# Mutating a nanobody against a Phytophthora ankyrin repeat protein

The target is an ankyrin repeat-containing protein from Phytophthora.

Target sequence: METPLLLRVKLALSPDFEAFPHVIQYVSDLLLPRTIDGAIYNDLHRIKKVYEPFLPRTVGAMDGAAARGRLDILQSLQSAHREGCSSAAFVGAAAHAHLDVIWWLNEFYESLARPAEMVNAAARNGHVQVVEFLRRKLNREELVSALEVATASGHRNVAELLRVKLIGD

Starting nanobody, numbered sequentially along the chain: QVKLQESGGGLVQPGESLTLSCAVSVRLSSLGIVGWYRQAPGKQREMVASIYLSGSTRYLDSVKGRFTVSRDNTKNTVKLQMNSLKPEDTAIYYCNAKEYDGLDKYQYWGQGTQVTVSS

In silico complex, binder last:
């Protein structure tokens, strides 16, 4: 069973290539993404409908949905998506301050939480609320690392929050 | 301690509606997830409906489209509107709240209210 041709490949090739279906299929296959994950987490209905039977799903579907705050997509995937997610789902949700996604992930995928990586991602992006939410889970070395990240990223309010915690220790 | 008190249960005929209410002793904005579970005789307690602080909702598949969860932060109440009730919905319904301190979860339960849909 051959994968469906990308529409752009079909439209871009001249009619002279219609006699060479193997070449057309080969070019289309080279341009396809390696997984269906991106179509899932970007909610690209047409691409999902056409290519889902031909492309594998990975943890990247949930990881990408989590980073984008798409709790609706996460919930729709949970019953049918045996692949689950990776710790990148937590880190991505923290990077973009999606607290409801973090709570949802913690309900079902608790063992994948990585507080130090999550705080670093939030600190890099200036998300004070997430850093405040998670800083109590960090040891001193992890707090210093997050402070360095916040400072390097220019987020003085995050840096100040972390300094206060370090001095109080 | 967070205290939860349910009301609104009762005996109804199939196809009728009920509204369950849960009074919460703290500001709802301090709770990450609030909602409703139910337990039928001889069965495990199951999630029926949840509402997140963001307003996002989740429903058990068998009640989707018939039940609606909502929260009123001014009155500190969580409500479950149950329409088109079926005998299968007969259960004790429990209000539930999840409070998060970072990733640490603290869970609170009400005493439950009986909903009976006659067969």
């Amino acid at each position: 069973m051959e994968t469906p041709l990308l529409l752009r490949v079909k439209l871009a090739l001249s009619p002279d290539f219609e006699a060479f279906p193997h070449v057309i299929q080969y070019v289309s296959d080279l341009l396809l993404p390696r997984t269906i994950d991106g179509a899932i987490y970007n909610d690209l209905h047409r691409i999902k409908k056409v290519y889902e039977p031909f492309l594998p799903r990975t943890v990247g579907a949930m990881d990408g949905a989590a980073a984008r705050g798409r709790l609706d997509i996460l919930q729709s995937l949970q019953s049918a998506h045996r692949e689950g997610c990776s710790s990148a789902a937590f880190v991505g949700a923290a990077a973009h301050a999606h607290l409801d996604v973090i709570w949802w992930l913690n309900e079902f995928y608790e063992s994948l939480a990585r507080p130090a990586e999550m705080v670093n991602a939030a600190a890099r992006n200036g998300h004070v609320q997430v850093v405040e939410f998670l800083r109590r889970k960090l040891n001193r070395e992890e707090l210093v690392s997050a402070l360095e990240v916040a400072t390097a990223s220019g987020h003085r309010n995050v840096a100040e929050l972390l300094r206060v915690k370090l001095i109080g220790d | 301690q967070v205290k939860l008190q349910e009301s609104g249960g009762g005996l109804v005929q199939p196809g009728e509606s009920l509204t369950l209410s849960c009074a919460v002793s703290v500001r709802l904005s301090s709770l990450g997830i609030v909602g409703w579970y139910r337990q039928a005789p001889g069965k495990q307690r199951e999630m029926v409906a949840s509402i997140y602080l963001s307003g996002s909702t989740r429903y058990l598949d068998s009640v989707k489209g018939r039940f609606t969860v909502s929260r009123d932060n001014t009155k500190n109440t969580v409500k479950l509107q149950m329409n088109s009730l079926k005998p299968e919905d007969t259960a004790i319904y429990y209000c539930n709240a999840k409070e998060y301190d970072g990733l640490d979860k603290y869970q609170y339960w009400g005493q439950g209210t009986q909903v009976t849909v006659s067969s």

All structures and effects on binding here are a prediction model's estimates, presumably reasonable but not measured.

## Design 1: G to L at position 32

By the model's reckoning, changing G to L at position 32 gives a weaker binder than the starting sequence. This CDR1 glycine only grazes target W103, and with leucine there the model cannot place the nanobody confidently. The gap beside the tryptophan is probably too small for a bulky, branched side chain. The starting sequence remains the parent.

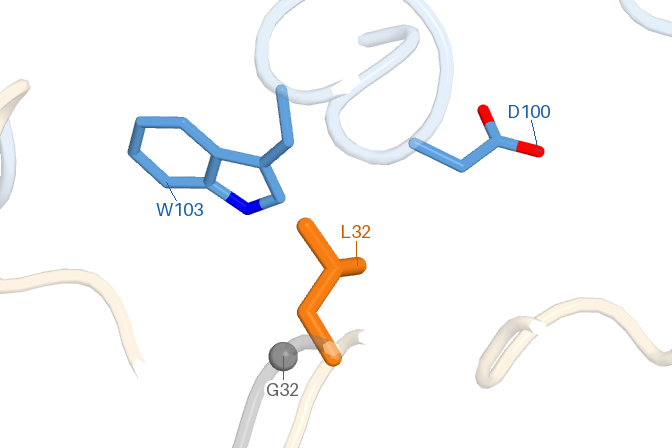
G to L at position 32 near target D100 and W103, with the old side chain gray, the new one orange and target residues blue. These views use one predicted model apiece and draw its polar contacts as dashes; only those that persist from model to model count as bonds in the text.

## Design 2: L to F at position 103

In this model, L to F at position 103 appears to leave the nanobody worse at binding. The CDR3 leucine rests against target N106 and L134, and its backbone hydrogen-bonds to N106. Phenylalanine yields no reliable pose. Both residues are hydrophobic, so the likely trouble is the size and rigidity of the ring. Leucine stays.

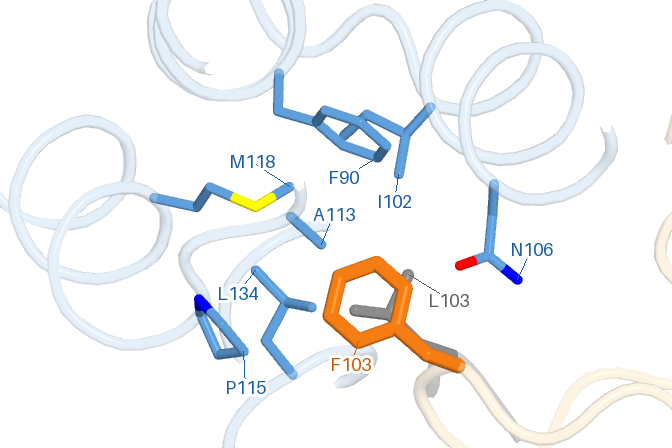
L to F at position 103, amid target residues including N106, P115, M118 and L134.

## Design 3: D to P at position 104

Once D is changed to P at position 104, the nanobody is predicted to bind more loosely. The CDR3 aspartate forms a salt bridge with target K137, whereas the mutant has no convincing placement. Proline both removes the charge and restricts the loop's backbone, and this design alone cannot separate those effects. The mutation is dropped.

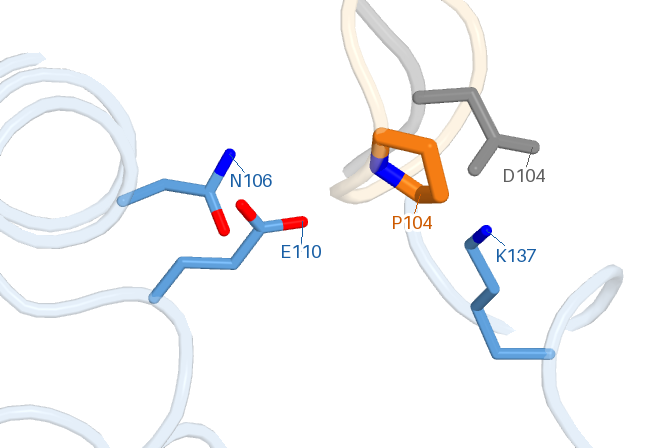
D to P at position 104, with target N106, E110 and K137.

## Design 4: S to D at position 56

The binder is altered by S to D at position 56, and its modelled grip loosens. This CDR2 serine just brushes target L71 and D100. With aspartate the docking becomes uncertain, plausibly because the new carboxylate repels target D100. The parent sequence keeps its serine.

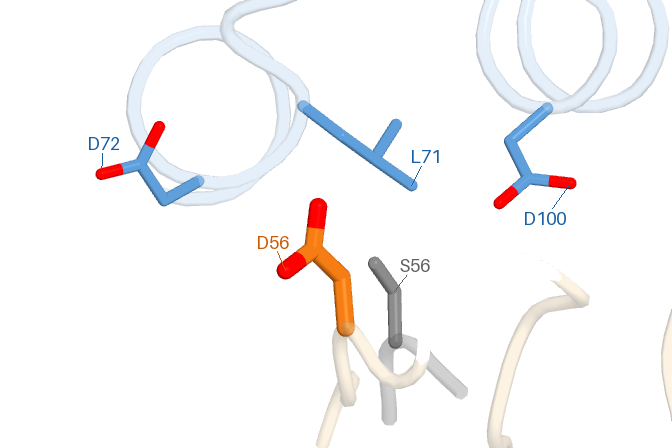
S to D at position 56, with target L71, D72 and D100.

## Design 5: Mutations at positions 53, 57 and 98

For the binder carrying L to D at position 53, T to Q at position 57 and K to R at position 98, computed association is disfavored relative to the parent sequence. In the parent's CDR2, L53 lies against target W103 and T57 skims target Q75, while K98 in CDR3 only just reaches target E107.

The triple mutant has no trustworthy pose. Replacing a hydrophobic contact with a charge at position 53 is a reasonable suspect, but none of the mutations is tested alone. All three are discarded.

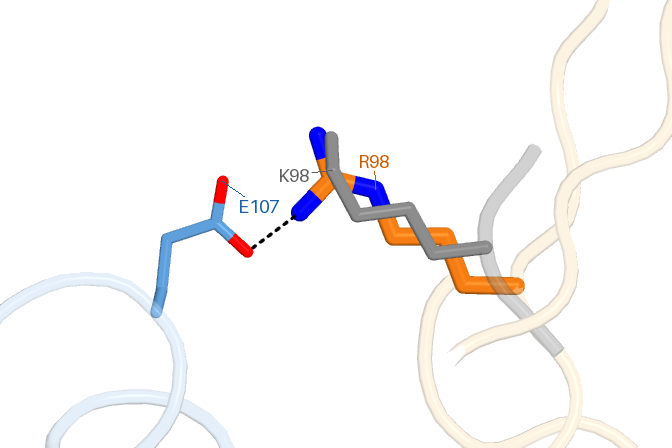
K to R at position 98, beside target E107.

## Design 6: T to R at position 57

With T to R at position 57, the nanobody is expected to bind about as before. The threonine's marginal contact with target Q75 goes, and arginine finds no lasting partner. Elsewhere, binder S56 gains a hydrogen bond to target D100, while binder Y52 loses its packing against target W104. The side chain at 57 seems to contribute little, and the parent sequence stands.

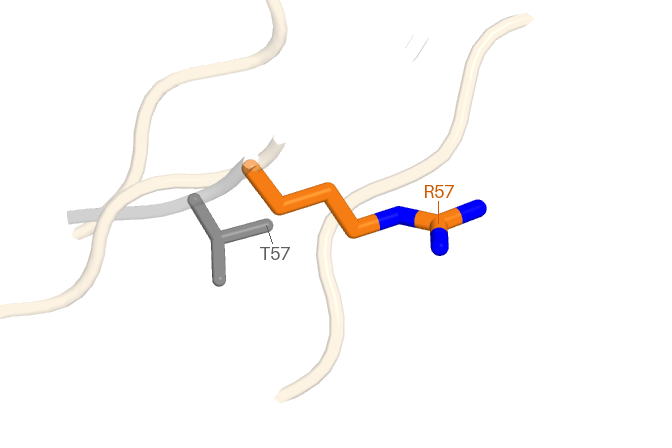
T to R at position 57, with no target residue near enough to draw.

## Design 7: Mutations at positions 52, 54 and 58

The model rates the combination of Y to F at position 52, S to D at position 54 and R to L at position 58 a weaker binder than the parent sequence. All three CDR2 residues make contacts in the parent: Y52 sits against target L71, D100 and W104, S54 hydrogen-bonds to target D100, and R58 lies along target Q75 and F108.

The mutant cannot be docked with confidence. An acid facing target D100 looks unfavorable, though either of the other mutations could contribute. None is kept.

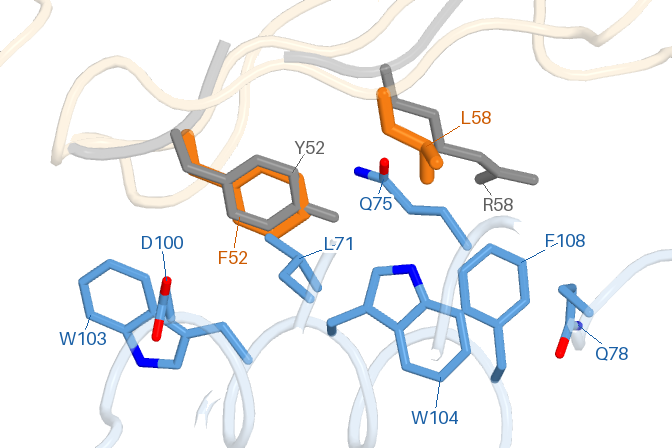
Y to F at position 52 and R to L at position 58, with target residues including L71, Q75, D100, W104 and F108.

## Design 8: K to V at position 105

In this model, K to V at position 105 appears to make the nanobody better at binding. The CDR3 lysine gives up a salt bridge to target E107, and valine makes no consistent contact of its own. The gains lie elsewhere: binder S56 hydrogen-bonds to target D100, and binder L103 now packs against target F133.

Exposed salt bridges are often worth little, and a β-branched valine may favor a loop shape that seats the leucine better. This design becomes the parent sequence.

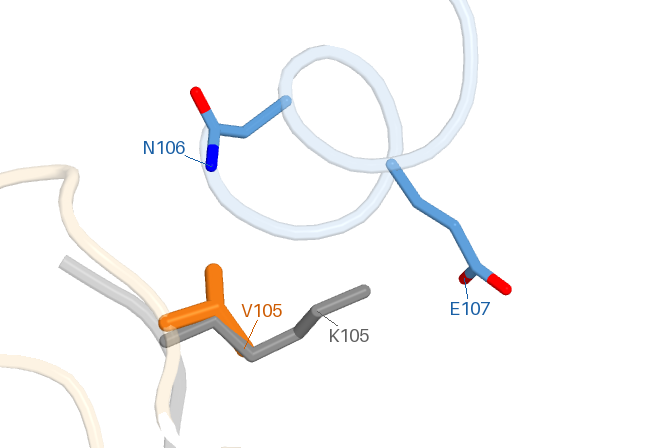
K to V at position 105, with target N106 and E107.

## Design 9: G to D at position 102

Once G is changed to D at position 102, predicted binding is far looser. The CDR3 glycine lightly touches target F133, and aspartate leaves the model without a credible pose. The loop may need glycine's backbone freedom here, or may lack room for a side chain. Glycine is retained.

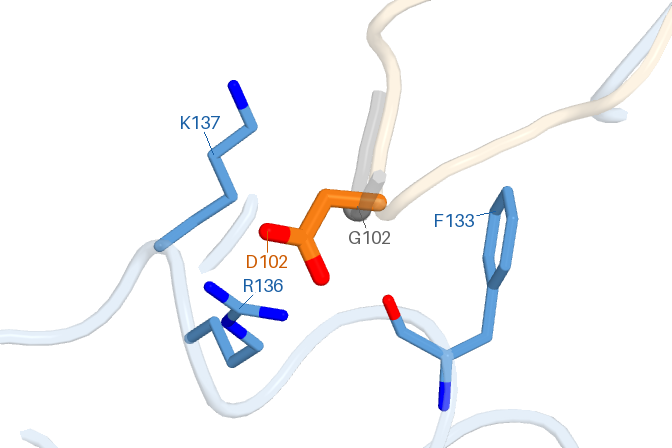
G to D at position 102, with target F133, R136 and K137.

## Design 10: G to A at position 32

The binder is altered by G to A at position 32, and its computed grip tightens. Where glycine only grazes target W103, the alanine methyl packs against it. Binder Y100 also gains a hydrogen bond to that tryptophan's backbone and packing against target N106. Given the leucine result in design 1, this suggests a small gap that a methyl group fills well. Alanine joins V105 in the parent sequence.

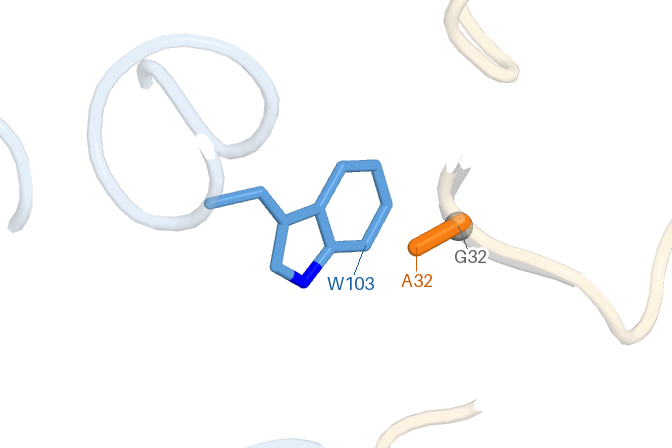
G to A at position 32, beside target W103.

## Design 11: G to L at position 102

For the binder carrying G to L at position 102, modelled association is strongly disfavored relative to the parent sequence. The glycine now sits at the edge of contact with target F133, R136 and K137, and the leucine variant has no dependable pose. An acidic and a hydrophobic residue both fare badly here, which points to space or backbone geometry more than polarity. The parent is unchanged.

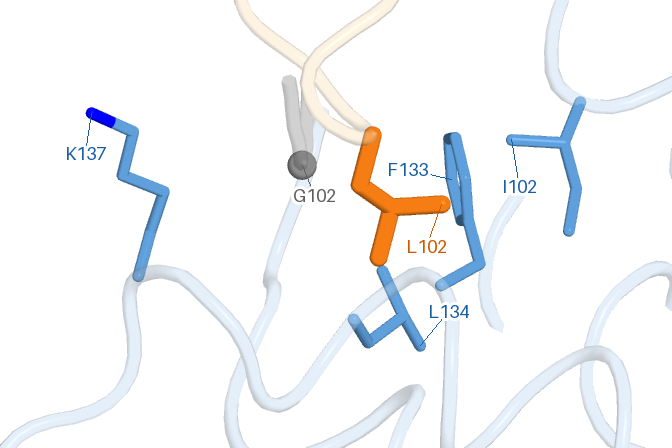
G to L at position 102, laid onto the parent's pose, with target I102, F133, L134 and K137.

## Design 12: D to Q at position 104

With D to Q at position 104, the nanobody is predicted to bind about as readily as before. The salt bridge to target K137 disappears, glutamine holds no stable contact, and binder Y52 loses its packing against target W104. The bridge therefore seems dispensable, so proline's cost in design 3 more likely comes from the backbone. The parent sequence keeps aspartate.

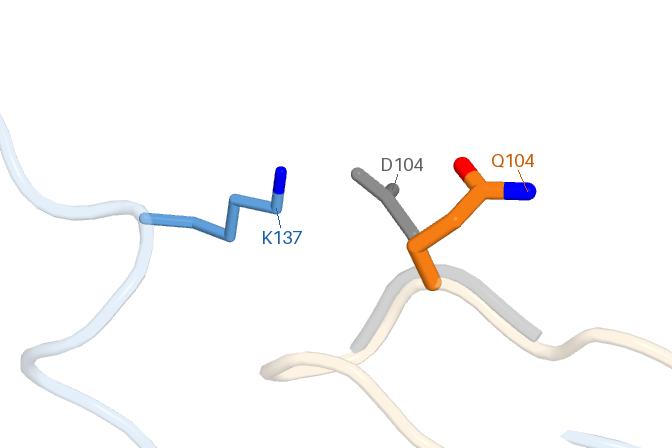
D to Q at position 104, beside target K137.

## Design 13: Y to S at position 100

By the model's reckoning, Y to S at position 100 gives a far weaker binder than the parent sequence. This CDR3 tyrosine packs against target W103, N106 and F133 and hydrogen-bonds to the W103 backbone. Serine keeps only faint contact with target W103 and F133.

Binder R58 also loses its packing against target W104, and binder D101 loses its salt bridge to target K137. The tyrosine apparently anchors more of the interface than it touches, and it stays.

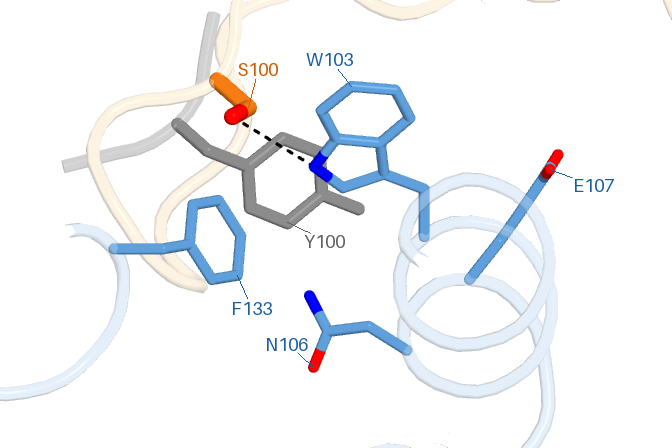
Y to S at position 100, with target W103, N106, E107 and F133.

## Design 14: Mutations at positions 31, 58 and 104

In this model, L to I at position 31, R to M at position 58 and D to Q at position 104 together appear to improve binding. Neither residue at 31, in CDR1, contacts the target consistently, and Q104 trades the salt bridge with target K137 for a glancing touch.

In the parent, R58 lies against target Q75, W104 and F108 and pairs with target E107. Methionine instead packs against target L71, Q75 and W104. The backbone of binder Y59 gains a hydrogen bond to target Q75, while binder S54 loses packing against target D100.

A flexible, nonpolar side chain plausibly suits this leucine and tryptophan surface, but methionine is not tested alone and cannot take sole credit. All three mutations enter the parent sequence.

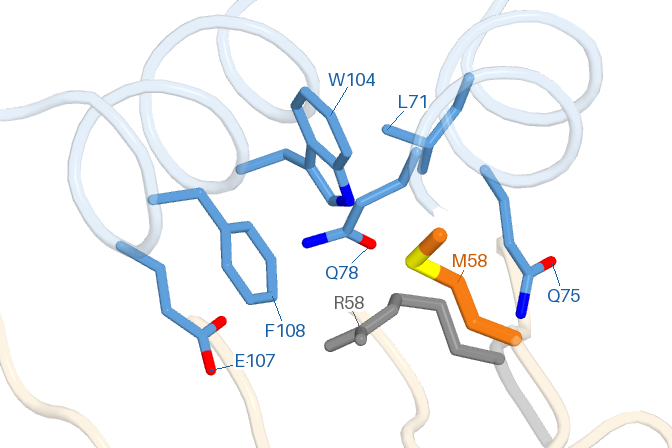
R to M at position 58, with target L71, Q75, Q78, W104, E107 and F108.

## Design 15: S to D at position 54

Once S is changed to D at position 54, the nanobody is expected to bind far more loosely. Serine hydrogen-bonds to target D100, and with aspartate no reliable complex emerges. The likely cause is that a hydrogen-bond donor gives way to a repelling charge, which may also contribute in design 7. Serine remains.

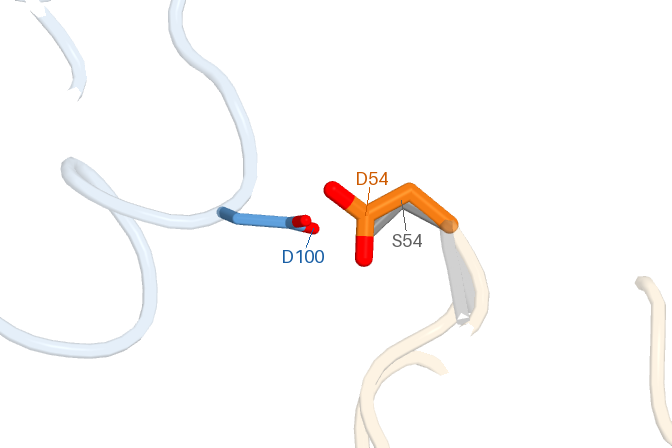
S to D at position 54, laid onto the parent's pose, beside target D100.

## Design 16: Y to N at position 59

The binder is altered by Y to N at position 59, and its predicted grip stays about as it was. Both residues hydrogen-bond to target Q75 through the CDR2 backbone, which presumably explains why the side chain matters little. The mutation is not carried forward.

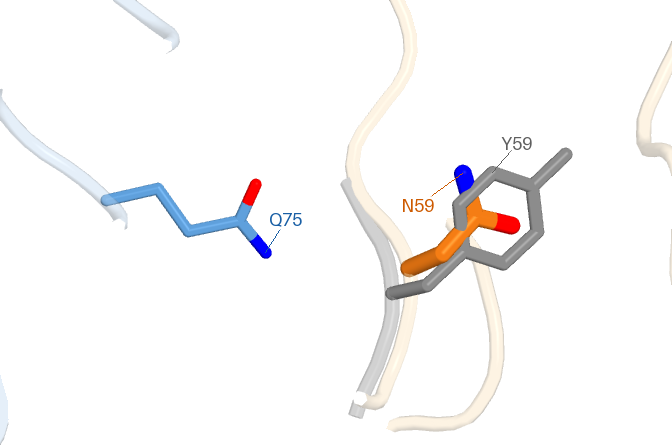
Y to N at position 59, beside target Q75.

## The resulting nanobody

The best sequence overall is design 14: QVKLQESGGGLVQPGESLTLSCAVSVRLSSIAIVGWYRQAPGKQREMVASIYLSGSTMYLDSVKGRFTVSRDNTKNTVKLQMNSLKPEDTAIYYCNAKEYDGLQVYQYWGQGTQVTVSS

It carries L to I at position 31, G to A at 32, R to M at 58, D to Q at 104 and K to V at 105. It is predicted to bind far better than the starting sequence, although confidence in its interface is only moderate.

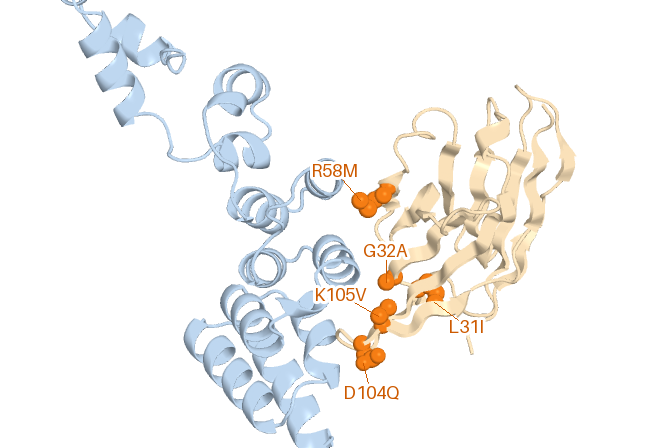
The final complex, with the target pale blue, the binder pale orange and side chains that differ from the start as orange spheres.

## What this target wants from a binder

The predictions favor close packing around target W103, supplied by a small alanine at binder position 32, along with Y52, L53 and especially Y100. In CDR2, they favor small hydrogen-bond donors at 54 and 56 facing target D100. Methionine at 58 fits against target L71 and W104, though its benefit is seen only alongside other mutations.

In CDR3, they favor glycine at 102, valine over lysine at 105, and leucine at 103 against target P115, M118, F133 and L134. Binder K98 pairs with target E107, and binder D101 with target R136 and K137, but neither is tested alone. The original salt bridges from binder positions 104 and 105 appear expendable.

The changes to avoid in the binder, on these predictions, are acids near target D100, bulk at 32, loss of the tyrosine at 100, replacing the glycine at 102, phenylalanine at 103 and proline at 104.